# Editing a minibinder against 8-oxo-dGTP diphosphatase

Our target was 8-oxo-dGTP diphosphatase from Pseudomonadota.

Target sequence: MSKSKQSPVHVAVGVILDLDRRVLVSKRHIDSHQGGYWEFPGGKVEVGETVERALSREIKEELGLEILTAFPLQKITHEYHDKSVLLDVYLVASFTGEAMGLEGQAIKWQPLDSLAKSDFPAANAEIIKTLQLPEELTIMSDVSTLDK

Starting binder: MLKLSLAESKNEKGKKLVKEYEKVANKIIEELIELNKESKAKGGSESAEELQDKIDKIKKKHLKKLDVDSKEGQKLLIELVFAVFFVIKILFSQ

The two are predicted to dock like this:
Amino acid sequence: MSKSKQSPVHVAVGVILDLDRRVLVSKRHIDSHQGGYWEFPGGKVEVGETVERALSREIKEELGLEILTAFPLQKITHEYHDKSVLLDVYLVASFTGEAMGLEGQAIKWQPLDSLAKSDFPAANAEIIKTLQLPEELTIMSDVSTLDK
Amino acid sequence: MLKLSLAESKNEKGKKLVKEYEKVANKIIEELIELNKESKAKGGSESAEELQDKIDKIKKKHLKKLDVDSKEGQKLLIELVFAVFFVIKILFSQ
Repeated sequence: MSKSKQSPVHVAVGVILDLDRRVLVSKRHIDSHQGGYWEFPGGKVEVGETVERALSREIKEELGLEILTAFPLQKITHEYHDKSVLLDVYLVASFTGEAMGLEGQAIKWQPLDSLAKSDFPAANAEIIKTLQLPEELTIMSDVSTLDK
Repeated sequence: MLKLSLAESKNEKGKKLVKEYEKVANKIIEELIELNKESKAKGGSESAEELQDKIDKIKKKHLKKLDVDSKEGQKLLIELVFAVFFVIKILFSQ
């Protein structure tokens, strides 16, 4: 009996944030799978490679950024017709360099509250949901110079 | 003295999680304040790269203590990072 099931394709994904609550996104090449959509940068984890190393390698190759600190954020399994993909999403907490589309892709720093799921592949919708405030959690950040 | 409040939550599990993340955030802030004092005492002789490396080590030391396994935790991590970005801007952007 032939089994067609394969292990998920393991993909490292970077959520790269700036000071102004924007996230770095890049546009898929029109000739690729789901071309013309925006996506969070990253790429396949190679055999013998940790996800952290894959993330650093792909982000440097694609954007010219050096990741200094990245932390696991979420894991998303997505089923396509012919394969399953595991998105291993990391929050990039610090990096150096200035982002450039080194592979010829368009890039932009997009405000989190302006992300539209319709501009992204379905697999990325959960990332967008995470980046936008959940309805049940009131987020309050207050950093001030206080005497007390 | 800088103080951070990340979030409020309606349930006990969420309240515990917020306190955990606030504790980590405030430890990072305390160490960044100390680093800023040391940097100013040196008269700014460090390169920007050397200072950034020290900042990164402080972040790594404390953020690795968090085990992000819930949607609330994911959101709190994001807000923690923004709060730290803001503190770094206040302390080191001069």

Every structure and outcome here was computed, by comparing predicted interfaces, and none was measured.

## The N-terminal loop and helix 3

We began with A to M at position 7 of the binder, and the mutant was predicted to bind less tightly. In the N-terminal loop, A7 had rested against the target's I139, whereas methionine only grazed E136. The binder's L2 also left target T145, so the loop probably settled differently. The starting design remained the incumbent, our best so far.

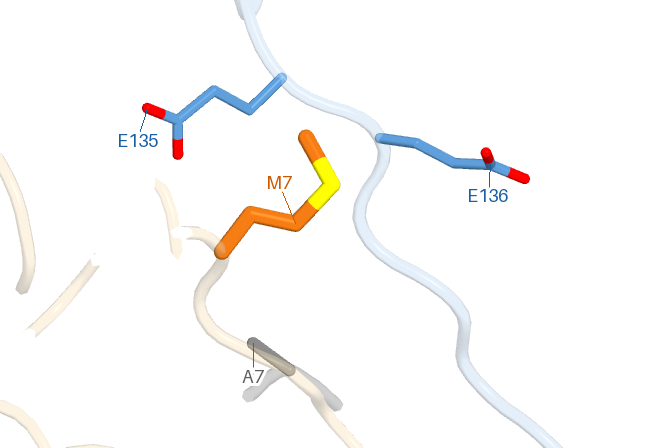
A to M at position 7 near target E135 and E136, with the old binder overlaid on the new pose, the old side chain gray, the new one orange and target residues blue. The close-ups each come from a single predicted structure, whose polar contacts are dashed; the text follows the consensus of the predictions, so the two can differ.

If F became A at position 82, the prediction went, binding would be far worse. This helix 3 ring had nestled against the target's L17, R21 and L112, and without it no reliable pose emerged. A methyl group presumably could not fill that largely greasy site.

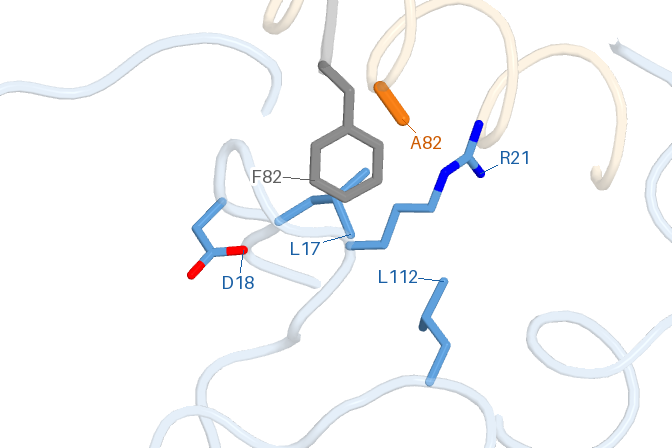
F to A at position 82, with target L17, D18, R21 and L112.

The mutant with A to P at position 7 had a looser predicted grip than the incumbent. Like methionine, proline gave up the target's I139 for E136. The binder's L2 lost target T145, and its K60 lost L68 and T69. Both replacements may have disturbed how the loop lay.

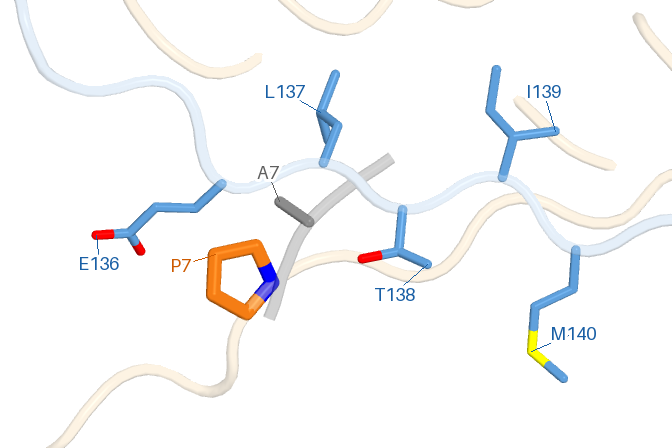
A to P at position 7, beside target residues E136 through M140.

With L to Q at position 6, modelled binding weakened. L6 had formed a backbone hydrogen bond with the target's M140; glutamine leaned on L137 instead, and the binder's L2 and K60 lost the same contacts as with proline. Since any glutamine has the backbone for that bond, the loop had probably shifted.

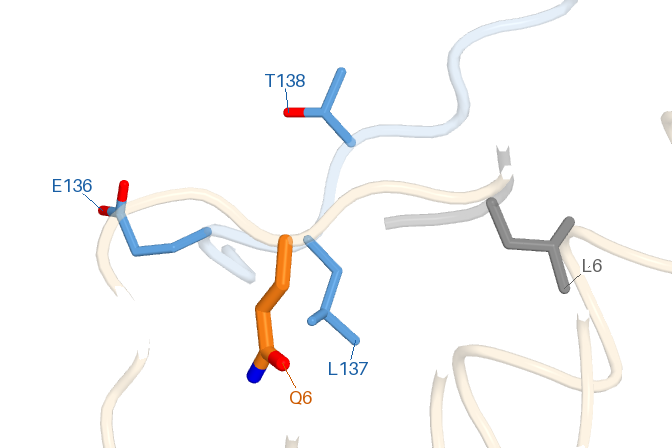
L to Q at position 6, with the old binder overlaid on the new pose, near target E136, L137 and T138.

Changing A to R at position 83 was expected to make binding much worse. On helix 3, alanine had just brushed the target's V143, and the arginine mutant could not be placed with confidence. A long, charged side chain likely suited these hydrophobic surroundings poorly.

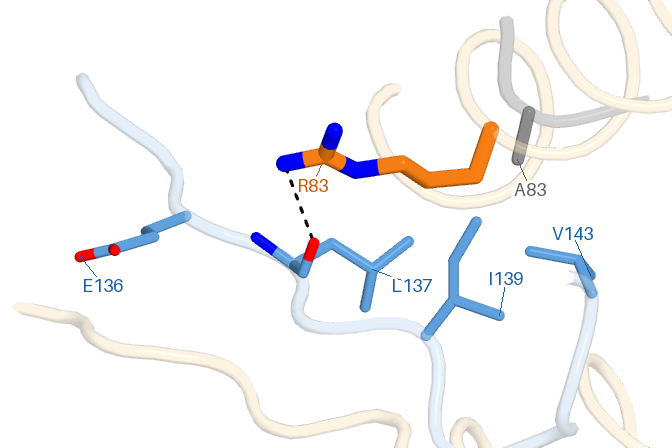
A to R at position 83, with target E136, L137, I139 and V143.

## Along helix 3

The next mutant combined E to R at position 8, L to S at position 77 and F to L at position 85. Its predicted grip was about the same, and the incumbent stayed. R8 lost the glutamate's contacts with target T138 and M140, barely reaching E136. S77 traded target L91 for F71, while L85 kept D18 and L19 but released L17 and A93. The binder's K71 also lost its salt bridge to target E126. New packing, from the binder's L66 and V81 onto target F71 and its K89 onto L19, may have compensated.

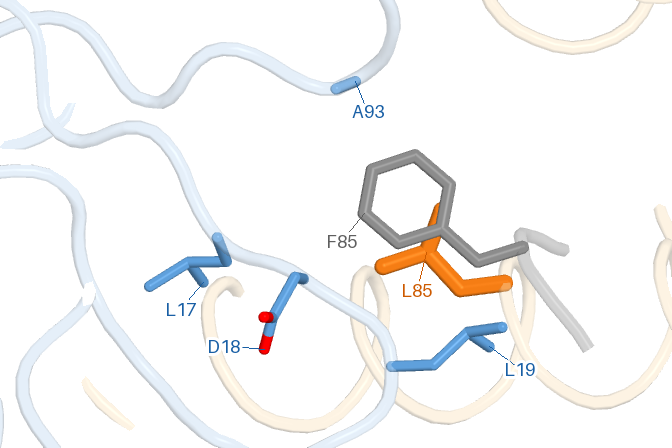
F to L at position 85, with target L17, D18, L19 and A93.

With A to I at position 83, the binder was predicted to bind more tightly. Where alanine had hardly met the target, isoleucine packed against its L137 and I139, and the binder's V68 picked up target L73. Set beside arginine, this suggested room for a larger side chain, provided it was compact and nonpolar. This mutant became the incumbent.

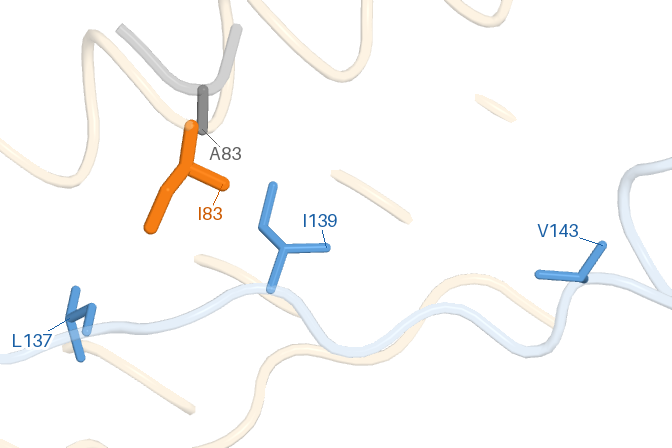
A to I at position 83, with target L137, I139 and V143.

If K then became H at position 89, computed binding was worse. Lysine had no lasting partner, and histidine found the target's L19. But the binder's L4, S5 and V68 came away from target I139, M140 and L73, respectively. Those distant losses may have outweighed the local gain.

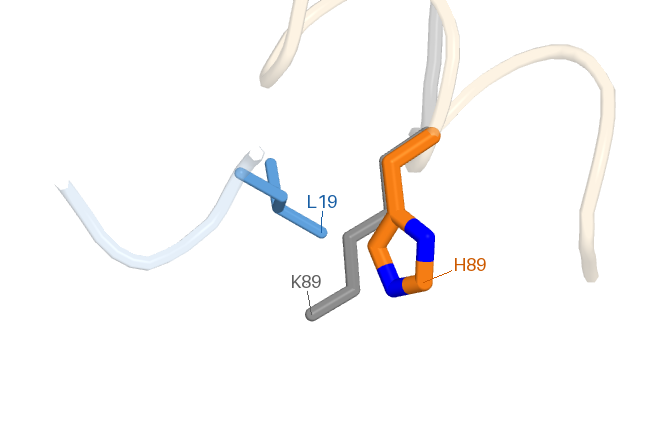
K to H at position 89, beside target L19.

The mutant with I to W at position 78 had a far looser predicted grip. Isoleucine had fitted among the target's L73, L91 and L131, and tryptophan left no dependable pose. Both are hydrophobic, so the likely trouble was size: a rigid double ring in an already snug space.

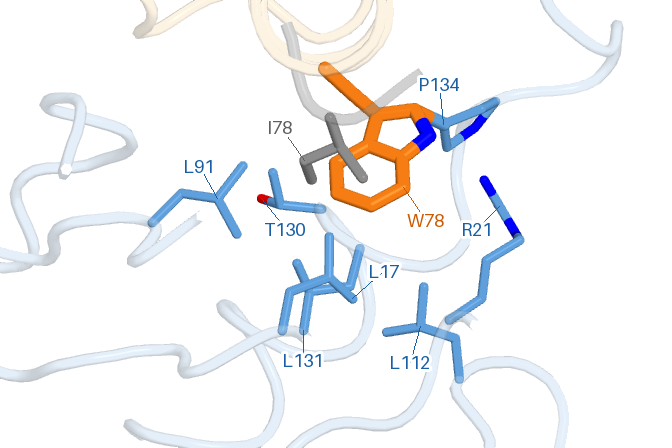
I to W at position 78, with target residues including L91, T130 and L131.

With K to S at position 75, F to M at position 82 and F to Y at position 85, predicted binding weakened. Lysine had hydrogen-bonded to the target backbone at L131 and L133; serine merely touched P134. M82 kept target L17 and R21 but exchanged L112 for L19. Y85 added a hydrogen bond to the backbone of target A93 while losing L17 and D18. The whole pose shifted too, so we could not blame any one edit.

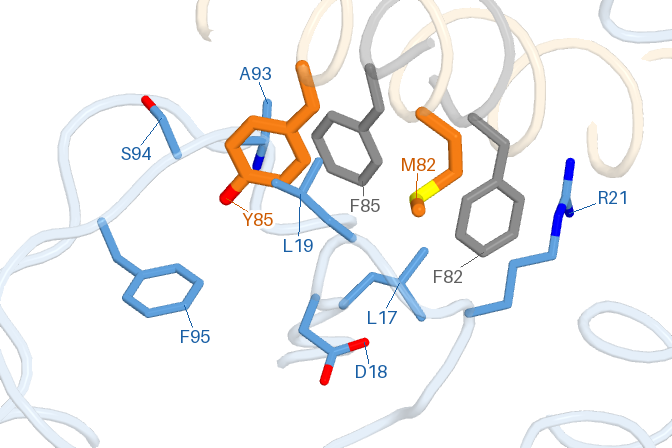
F to Y at position 85 and F to M at position 82, with target residues including L17, L19, R21 and A93.

## Back at the N-terminal loop

Changing K to F at position 3 was expected to worsen binding. In this incumbent, K3 made a backbone hydrogen bond with the target's M140, which phenylalanine scarcely touched. The binder's S5 also lost its backbone bond to target T138. The ring seemed to loosen the pairing of the two chains.

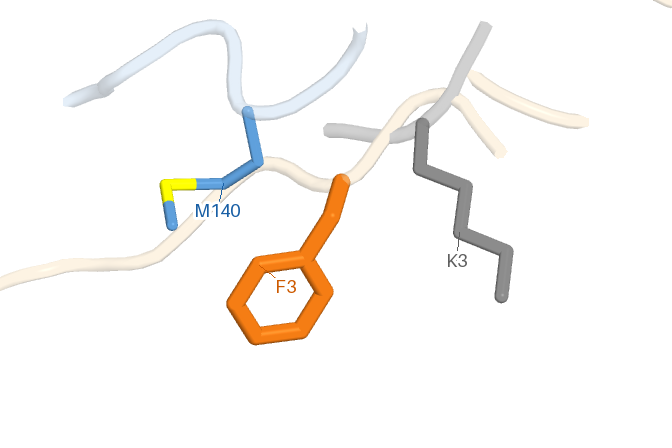
K to F at position 3, beside target M140.

The mutant with S to N at position 9 had a tighter predicted grip and became the incumbent. Serine had only skimmed the target's E136, and asparagine had no consistent partner. Elsewhere, the binder's L2 moved from target S141 to V143, and its K75 reached E135, though its E72 also approached that like charge. These contacts did not clearly explain the gain.

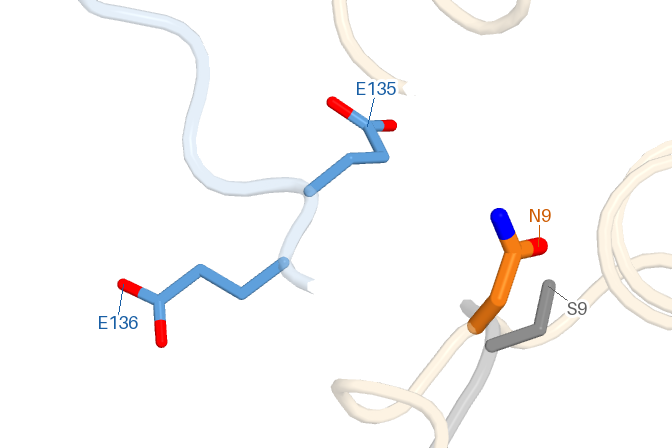
S to N at position 9, near target E135 and E136.

With K to Y at position 3, modelled binding was much weaker. Tyrosine kept the lysine's backbone bond and packing with the target's M140, and even added S141 and D142. However, the binder's L2 left target V143, and its Q52 and D56, on helix 2, stopped packing against L68. Accommodating the ring may have cost contacts elsewhere.

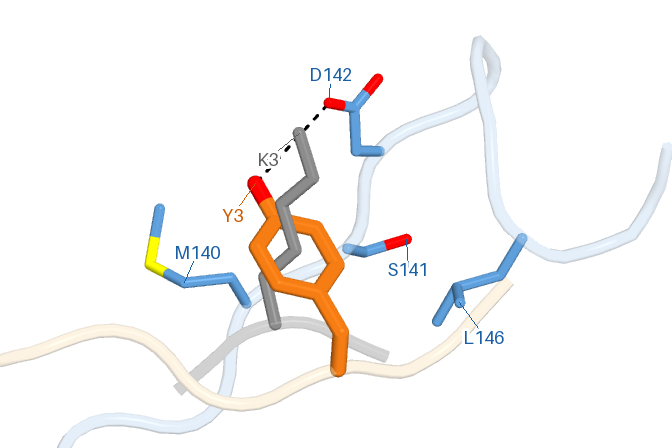
K to Y at position 3, with target M140, S141, D142 and L146.

## Across the helices and the loop

If we combined I to W at position 33, K to Y at position 37 and K to L at position 59, predicted binding was far worse. On helix 1, I33 had touched the target's L146, while K37 had no regular partner. On helix 2, K59 had donated a hydrogen bond to the backbone of target A93, which a leucine side chain cannot do. No trustworthy pose emerged, and added bulk or the missing donor could have been responsible.

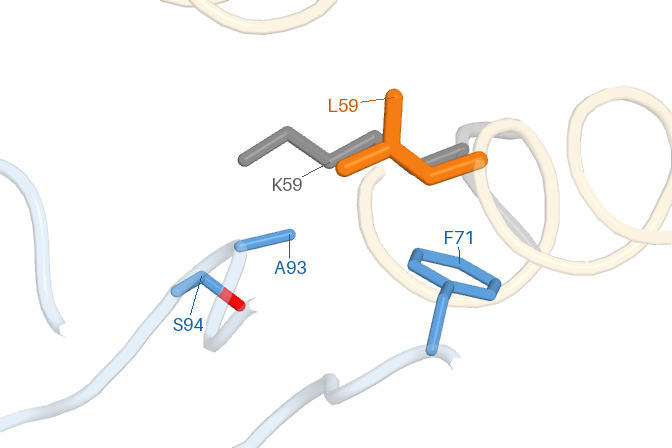
K to L at position 59, with target F71, A93 and S94.

K to F at position 3 came up again, now on the incumbent carrying N9, and the predicted grip was far looser. This time phenylalanine preserved both the bond and the packing with target M140, but the binder's L2 lost V143 and its K75 lost E135. Those changes hardly accounted for so large a drop. Still, every aromatic tried here had fared worse than lysine.

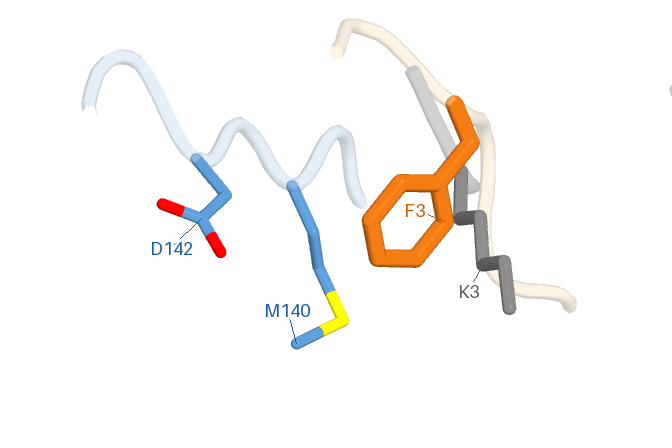
K to F at position 3, with target M140 and D142.

With K to Q at position 75, the binder was predicted to bind less tightly. Glutamine packed against the target's L133 and P134, but lost the lysine's backbone hydrogen bonds to L131 and L133 and its contact with E135. Removing a positive charge near target R21 was not enough to help. As serine had hinted, lysine's reach and charged tip probably mattered.

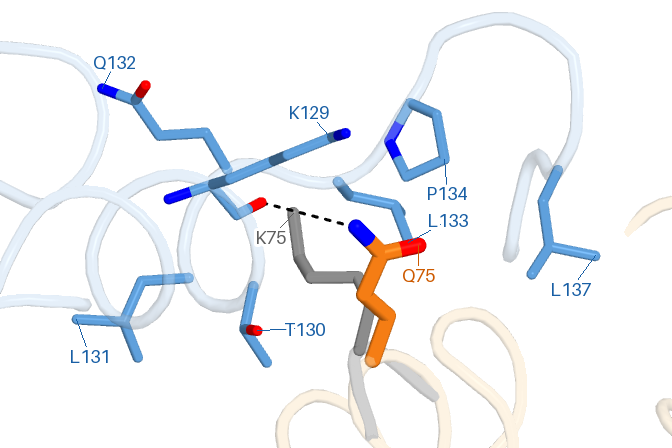
K to Q at position 75, with target residues including L131, L133 and P134.

Making A to K at position 7, D to E at position 56 and L to M at position 63 together was expected to improve binding. A7 had by now been lying against the target's E135, whereas K7 formed a backbone hydrogen bond with T138. On helix 2, E56 kept target L68 and S94 and added a hydrogen bond to T69, plausibly through its longer reach. M63 packed on target F71, as leucine had. The binder's K59 lost its bond to target A93, and its E79 replaced E72 near the negative E135. All three edits were carried forward, though none could be credited alone.

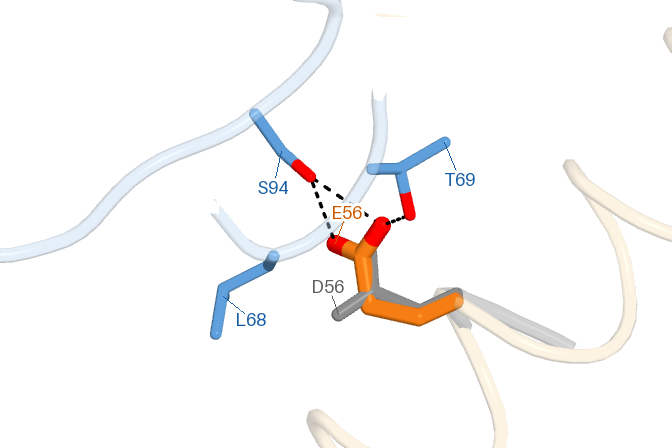
D to E at position 56, with target L68, T69 and S94.

## What this target wants

That last mutant was the best overall, with a confidently modelled interface and predicted binding far better than at the start. It carried K7, N9, E56, M63 and I83.

Final binder: MLKLSLKENKNEKGKKLVKEYEKVANKIIEELIELNKESKAKGGSESAEELQDKIEKIKKKHMKKLDVDSKEGQKLLIELVFIVFFVIKILFSQ

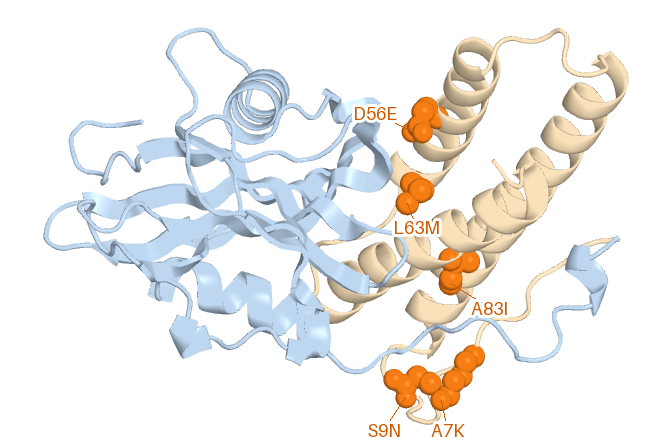
The final complex, with the target pale blue, the binder pale orange and side chains changed from the start as orange spheres.

The predictions favored a hydrophobic face on the binder's helix 3, sized to fit: isoleucine at 78 among the target's leucines, phenylalanine at 82 against L17, R21 and L112, and isoleucine at 83 against L137 and I139. The binder's L77, V81 and F85 extended that face, though 77 and 85 tolerated smaller residues in one combination.

Around it, they favored lysine at 75 to reach the target backbone, and the best design kept salt bridges from its K71 and E79 to target E126 and R21. Helix 2 offered a hydrogen-bonding acid at 56 and a nonpolar side chain at 63. The loop paired its backbone with target T138 and M140, and did best with lysine at 3, asparagine at 9 and, alongside the helix 2 edits, lysine at 7.

The predictions argued against aromatics at 3, glutamine at 6 or 75, methionine or proline at 7, tryptophan at 78, alanine at 82, arginine at 83 and histidine at 89. They also cautioned against judging an edit by its own new contacts, since these often came with losses elsewhere.